A phenylalanine at the end of a helix, with acidic and hydrophobic neighbours, is the landmark of this site on a HEAT repeat domain-containing protein from a Chloroflexota bacterium. A 71-residue minibinder is modelled against it. All structures and changes in binding here are computed, and none has been checked by measurement.

Target: MNSLIHAGMNIVLSQYEPENSDVEHRFIELLTFSSFDEIVELLDWIDARYWTEFPIWARNLIYRLTCLLEPQNIAIRDRAAMGLRSFGPDWDDEADRLETEAGRLRMNSKEIRYAH

Starting binder: SELEELIEEMREDATDFAKRLYKYLKEKSGVVKREDVKDIVEETLSRKYGSAIELIDFDELMEEIFEELEQ

Co-folded model of the target and the binder:
């Protein structure tokens, strides 16, 4: 289990405690400077472990970072948008933005393919 | 004062985090938008300090940081 997943588990275990700021800060530090692959492994772990308990703020940060780390990655944008829509309508604007970006990237990919 | 000490702590924390994040994203993705870094830094500080972040002029602070980074 990588350090990031361990920190994610700690957030879930302590999220309702009054003094959990150190746990959140440690998670944010580890997450922010993790590699794309490590963060995707965390996402896979979240999805497998009944993700409804993982804090929404942390998942939003995860999605944002994966998209920033790989600006051309269509699949991660699709995954993030789907995840954000599952949280209810408050996140639909961000999901729409990611879907628009994914569409733009798909269009660019088709242009490259046809530009032989 | 305790309030002034908190404000300075928040400003130092934001500056350190923003500079590290900006450099990391530039290294990994090649292009960094100011707004992306600003949004993440603001959310991170809000998680850590709650409403106390309203005591700093966040827009002004981030502008100062970006000007230094983009010299």
């Amino acid at each position: 289990m990588n350090s990031l997943i361990h920190a994610g588990m700690n957030i879930v275990l302590s999220q309702y405690e009054p003094e959990n700021s150190d746990v959140e800060h440690r998670f944010i530090e580890l997450l922010t400077f993790s590699s794309f692959d490590e963060i995707v492994e965390l996402l896979d772990w979240i999805d497998a472990r009944y993700w409804t308990e993982f804090p929404i703020w942390a998942r939003n940060l995860i999605y944002r970072l994966t998209c920033l780390l790989e600006p051309q990655n269509i699949a991660i944008r699709d995954r993030a948008a789907m995840g954000l829509r599952s949280f209810g309508p408050d996140w639909d604007d961000e999901a729409d933005r990611l879907e628009t970006e994914a569409g733009r990237l798909r269009m660019n990919s088709k242009e490259i393919r046809y530009a032989h | 004062s305790e309030l002034e000490e908190l404000i300075e702590e928040m400003r130092e924390d934001a500056t350190d985090f923003a500079k590290r994040l900006y450099k990391y994203l530039k290294e990994k993705s090649g292009v960094v938008k100011r707004e992306d870094v600003k949004d993440i830094v603001e959310e991170t500080l809000s998680r850590k300090y709650g409403s106390a972040i309203e005591l700093i002029d966040f827009d002004e602070l981030m502008e100062e940081i970006f000007e230094e980074l983009e010299q």

That phenylalanine is the target's F33. The binder's first helix surrounds it with F17, R20 and Y24 and reaches the target's L68 and L69. The second helix crosses the target's H25, I28, W57 and L61, forming salt bridges with E24 and R64. Each mutant is compared with the reference, the best design so far, and all mutations are in the binder.

What Y24L+L25F does is sharply reduce predicted binding. In the reference, Y24 rests against the target's F33 and L69 and hydrogen-bonds to the backbone of F33 and S34, while L25 touches L68 and L69. The mutant has no reliable placement on the target, so we cannot read its contacts or separate the two mutations.

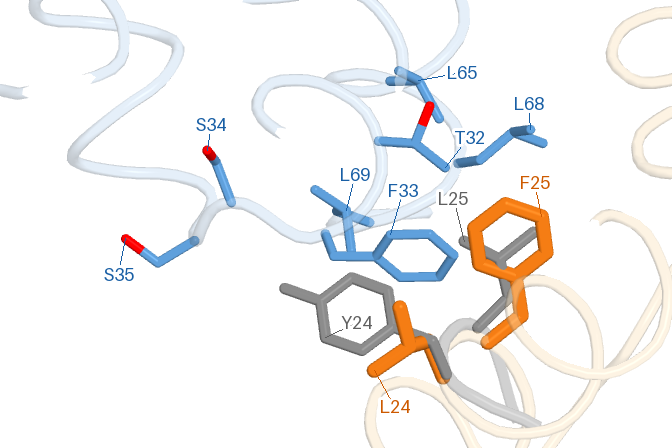
Y24L+L25F laid onto the reference pose near the target's F33, S34, L68 and L69, with old side chains gray, new ones orange and target residues blue. In every panel, a dashed line is a polar contact in that particular model; the text follows the consensus of the predictions, so the two can differ.

Once Y24V is introduced, the binder is predicted to be far weaker, and again its position is uncertain. Valine is short and has no polar tip, so it probably cannot reach across the target's F33 and bond to the backbone there.

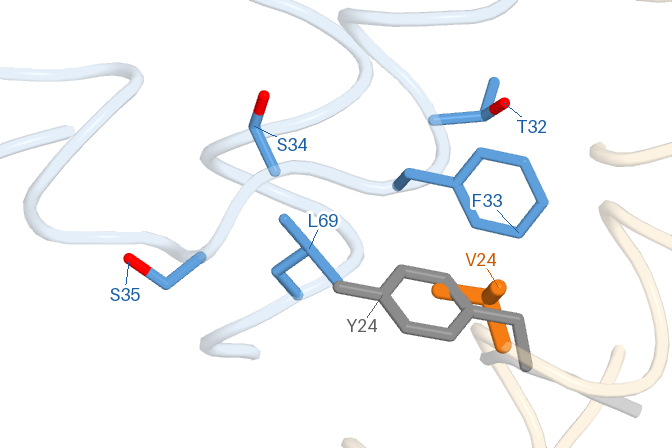
Y24V beside the target's F33, S34 and L69.

Modelling suggests that with F17H+E43N the binder loses much of its affinity. F17 normally lies against the target's T32 and F33, and E43 pairs with R64. The mutant gives up a hydrophobic ring and a negative charge together, and without a dependable pose either could be responsible.

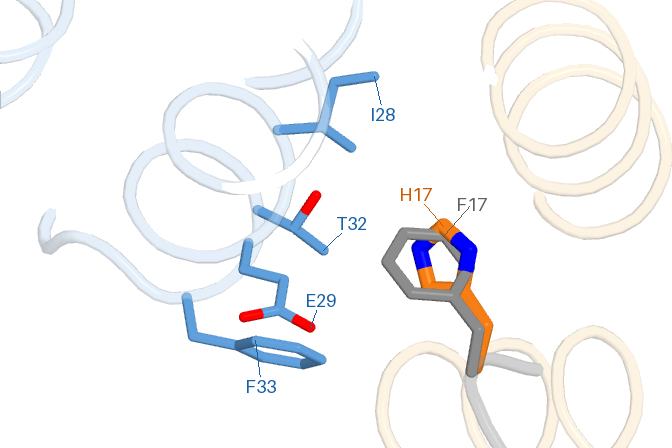
F17H near the target's E29, T32 and F33.

T44Y is expected to raise affinity, and this mutant becomes the reference. On the second helix, threonine touches only the target's I28. Tyrosine spans H25, I28 and E29 and hydrogen-bonds to E29, so it likely fills space that threonine leaves empty. Elsewhere, the binder's D36 gains a salt bridge with the target's R64, while R20 loses its bridge with E29.

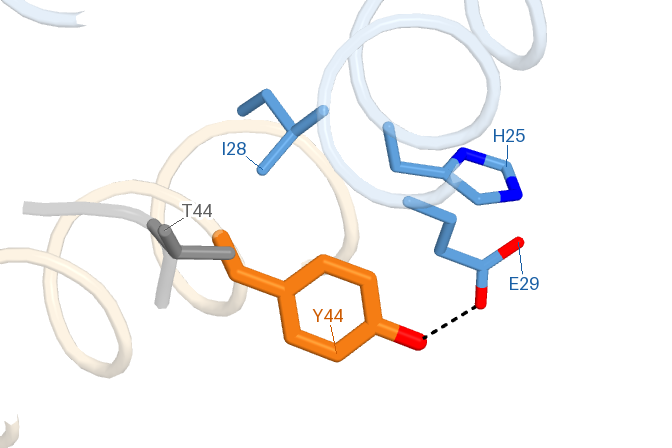
T44Y with the target's H25, I28 and E29.

The predicted effect of R47H+K48M is to reduce binding. Near the end of the second helix, R47 pairs with the target's E24 and leans on I28 and W57. Histidine keeps W57 but misses I28 and offers E24 a hydrogen bond in place of the salt bridge. Methionine keeps K48's contact with the target's H25 and adds S21. Losing positive charge at either position may be the cost.

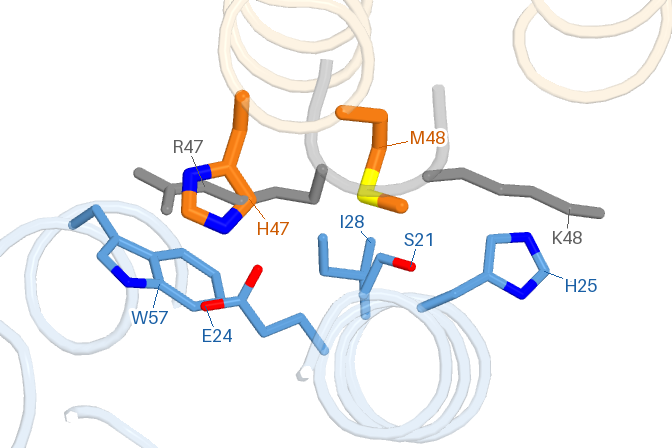
R47H+K48M among the target's S21, E24, H25, I28 and W57.

With Y24K+R47K in place, the model gives a tighter binder, which becomes the reference and retains Y44. Like the tyrosine, K24 lies along the target's F33 and L69 and bonds to the S34 backbone, and it also bonds to that of T32. Lysine's long chain and polar tip plausibly supply what valine lacks. K47 preserves arginine's contacts, including the salt bridge to the target's E24, and adds H25. The binder's R20 also pairs with E29 again. Neither mutation can take the credit alone.

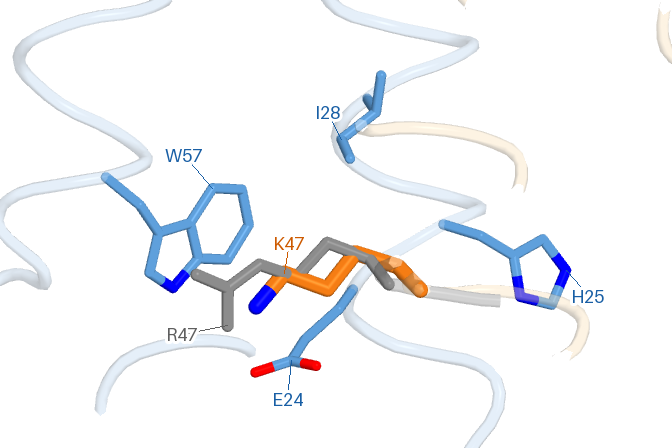
R47K against the target's E24, H25, I28 and W57.

The calculations suggest that K47N costs the binder affinity. Asparagine still touches the target's E24, H25 and I28, but the salt bridge and the W57 contact disappear, as one might expect of a shorter, neutral side chain.

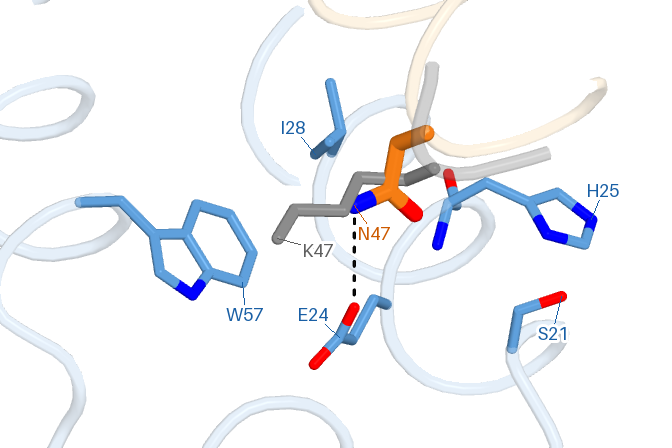
K47N near the target's E24, H25, I28 and W57.

K47N+K48N is expected to lower affinity greatly. N47 again lacks the salt bridge, here touching only the target's I28 and W57. N48 stays against H25 and even hydrogen-bonds to it, while the binder's D36 loses its pairing with the target's R64. Since K47N alone costs less, replacing K48 appears to add harm despite the new bond.

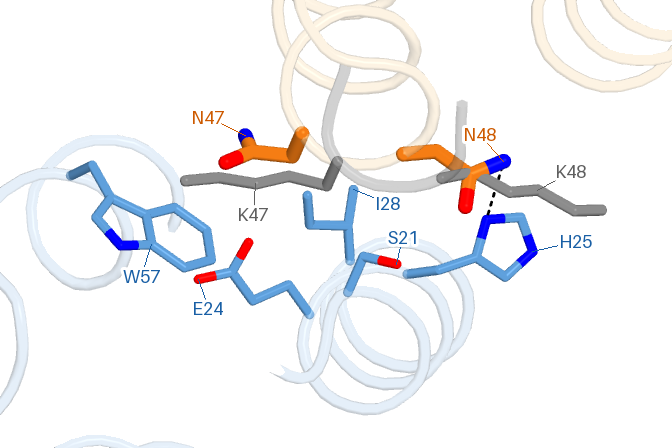
K47N+K48N near the target's E24, H25, I28 and W57.

What F17Y does, in the model, is weaken binding. The ring stays on the target's T32 and F33 and gains a hydrogen bond to T32, but it leaves E29, and the bridge from the binder's D36 to R64 is lost. Accommodating the hydroxyl may shift an otherwise well-seated ring.

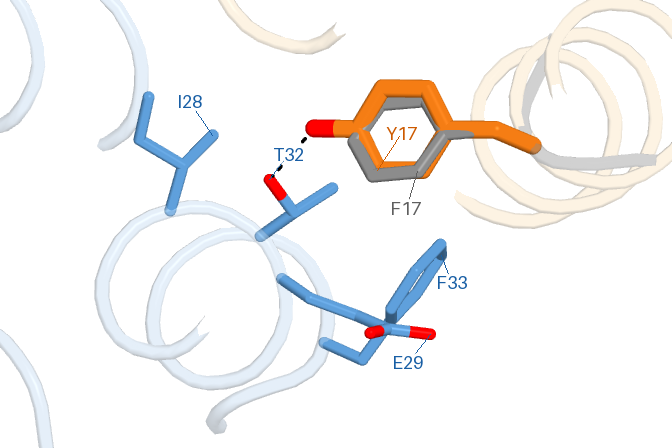
F17Y against the target's E29, T32 and F33.

Once K48W is introduced, predicted binding is much weaker. Tryptophan extends lysine's contact with the target's H25 to S21 and D22, yet farther away the binder's D36 and D39 lose interactions with R64. The extra surface evidently does not compensate, perhaps because lysine's charge suits the nearby acidic D22 and E24 of the target.

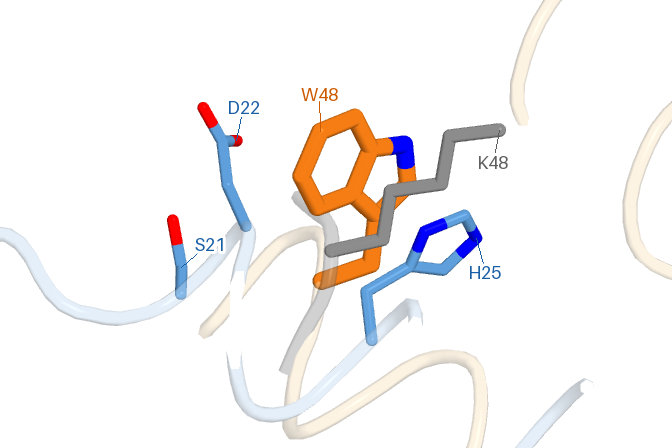
K48W beside the target's S21, D22 and H25.

Modelling points to a large loss of affinity with L25F+K48L. Where the binder's L25 touches only the target's L68, phenylalanine also reaches L65 and L69. L48 remains on H25 but carries no charge, and the salt bridge between the binder's D36 and R64 goes again. With K48 also replaced, this says little about F25 itself.

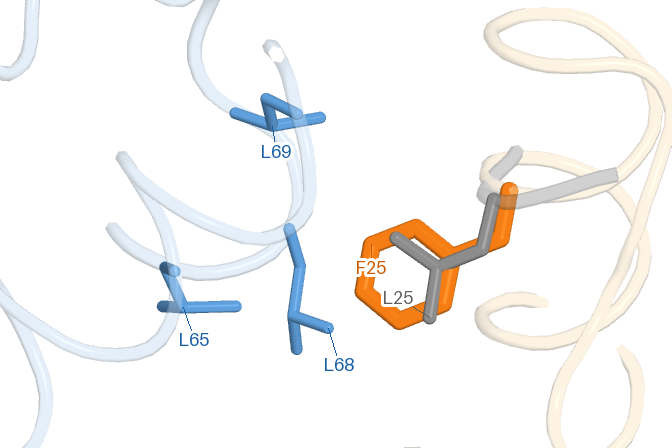
L25F against the target's L65, L68 and L69.

K47I is expected to lower affinity. Isoleucine touches the same target residues as lysine, E24, H25, I28 and W57, but cannot form the salt bridge, and the binder's Y44 slips off H25. Together with the asparagine result, this suggests that position 47 needs its charge as well as its packing.

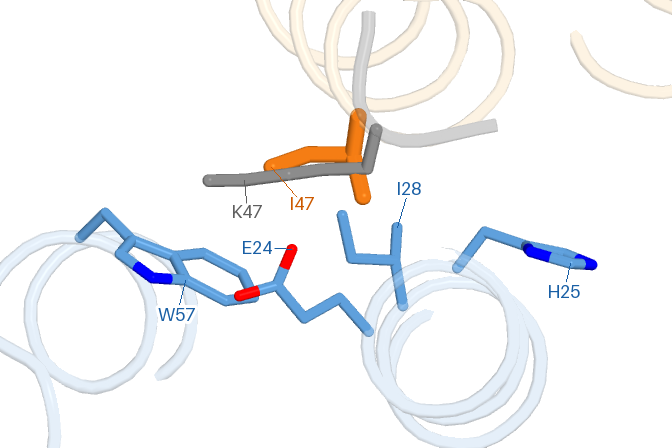
K47I among the target's E24, H25, I28 and W57.

The computed effect of F17I+R20V is a steep drop in binding. F17 and R20 both contact the target's F33, and R20 pairs with E29. Shorter, branched side chains probably leave that patch poorly covered, but the mutant's pose is too uncertain to show this or to apportion the loss.

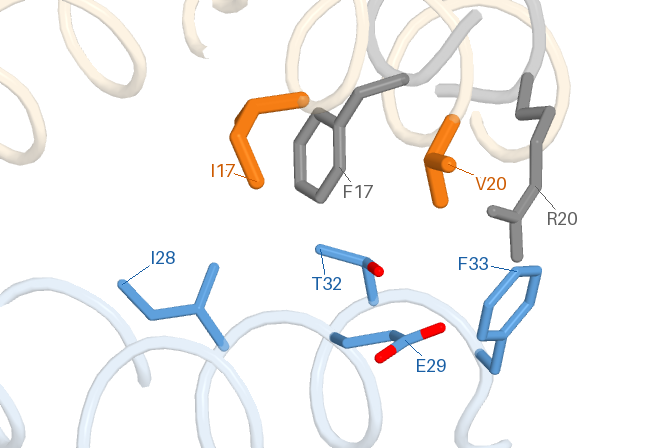
F17I+R20V near the target's E29, T32 and F33.

With F17H alone, the binder is predicted to be weaker. Histidine holds on to the target's E29 and F33 but loses T32. As with tyrosine, a more polar ring seems to suit this spot less well. The drop is milder than for F17H+E43N, but the reference has changed since then, so the difference cannot be assigned to E43N.

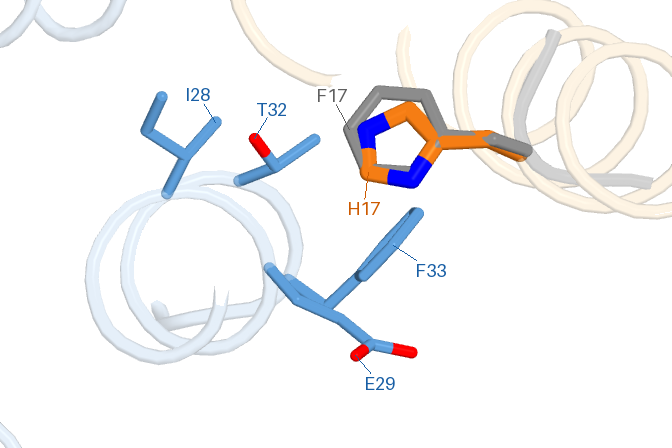
F17H near the target's E29, T32 and F33.

Modelling suggests that with S51D the binder keeps about the same affinity, and the reference stands. Position 51 is on the third helix, where neither serine nor aspartate makes lasting contact with the target.

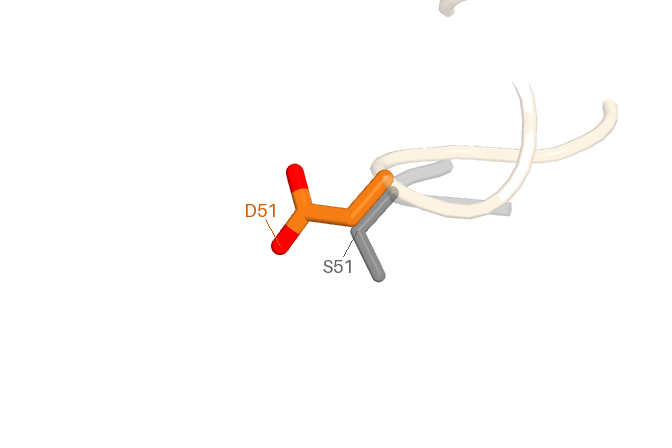
S51D, with no target residue close enough to be drawn.

K48V is expected to lower affinity greatly. Valine still touches the target's H25, but the binder's K47 and D36 lose their salt bridges with E24 and R64. The local contact does not explain so large a loss. Every replacement tried at position 48 removes a long, positively charged side chain, which may help hold the second helix in place.

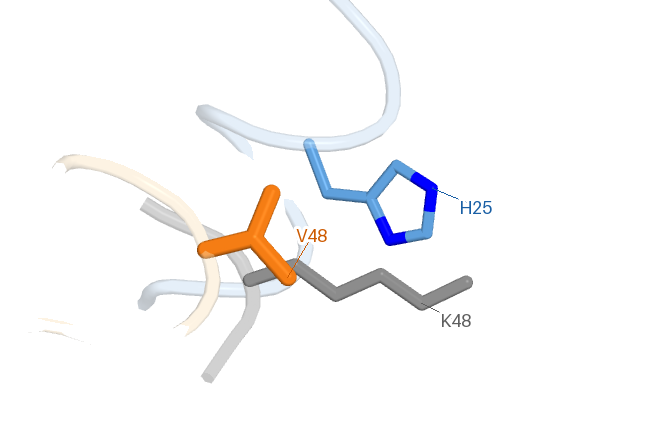
K48V beside the target's H25.

The best design overall carries Y24K+T44Y+R47K. It is predicted to bind better than the starting binder, and its interface is modelled with confidence.

Final binder: SELEELIEEMREDATDFAKRLYKKLKEKSGVVKREDVKDIVEEYLSKKYGSAIELIDFDELMEEIFEELEQ

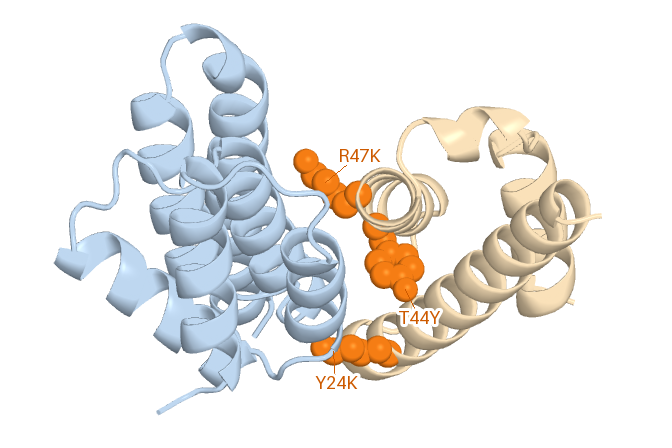
The final complex, with the target pale blue, the binder pale orange and the side chains that differ from the start as orange spheres.

The predictions favor a binder that covers the target's F33 with its first helix and presents positive charge to the region around E24 with its second. On the first helix, that means phenylalanine at 17 and a long side chain at 24 whose tip can bond to the target's backbone near S34, as lysine and tyrosine do. The binder's R20 pairs with E29 and its L25 meets L68, though neither is tested alone.

On the second helix, the predictions favor tyrosine at 44 over the target's H25 and I28, lysine or arginine at 47 to pair with E24, and lysine at 48. The binder's D36 and D39 face the target's R64, and I40 covers L61 and L65, roles inferred only from the modelled structure. The changes to avoid are polar rings at 17, a short hydrophobic side chain at 24, and neutral residues at 47 or 48, even when they add a hydrogen bond or touch more of the target.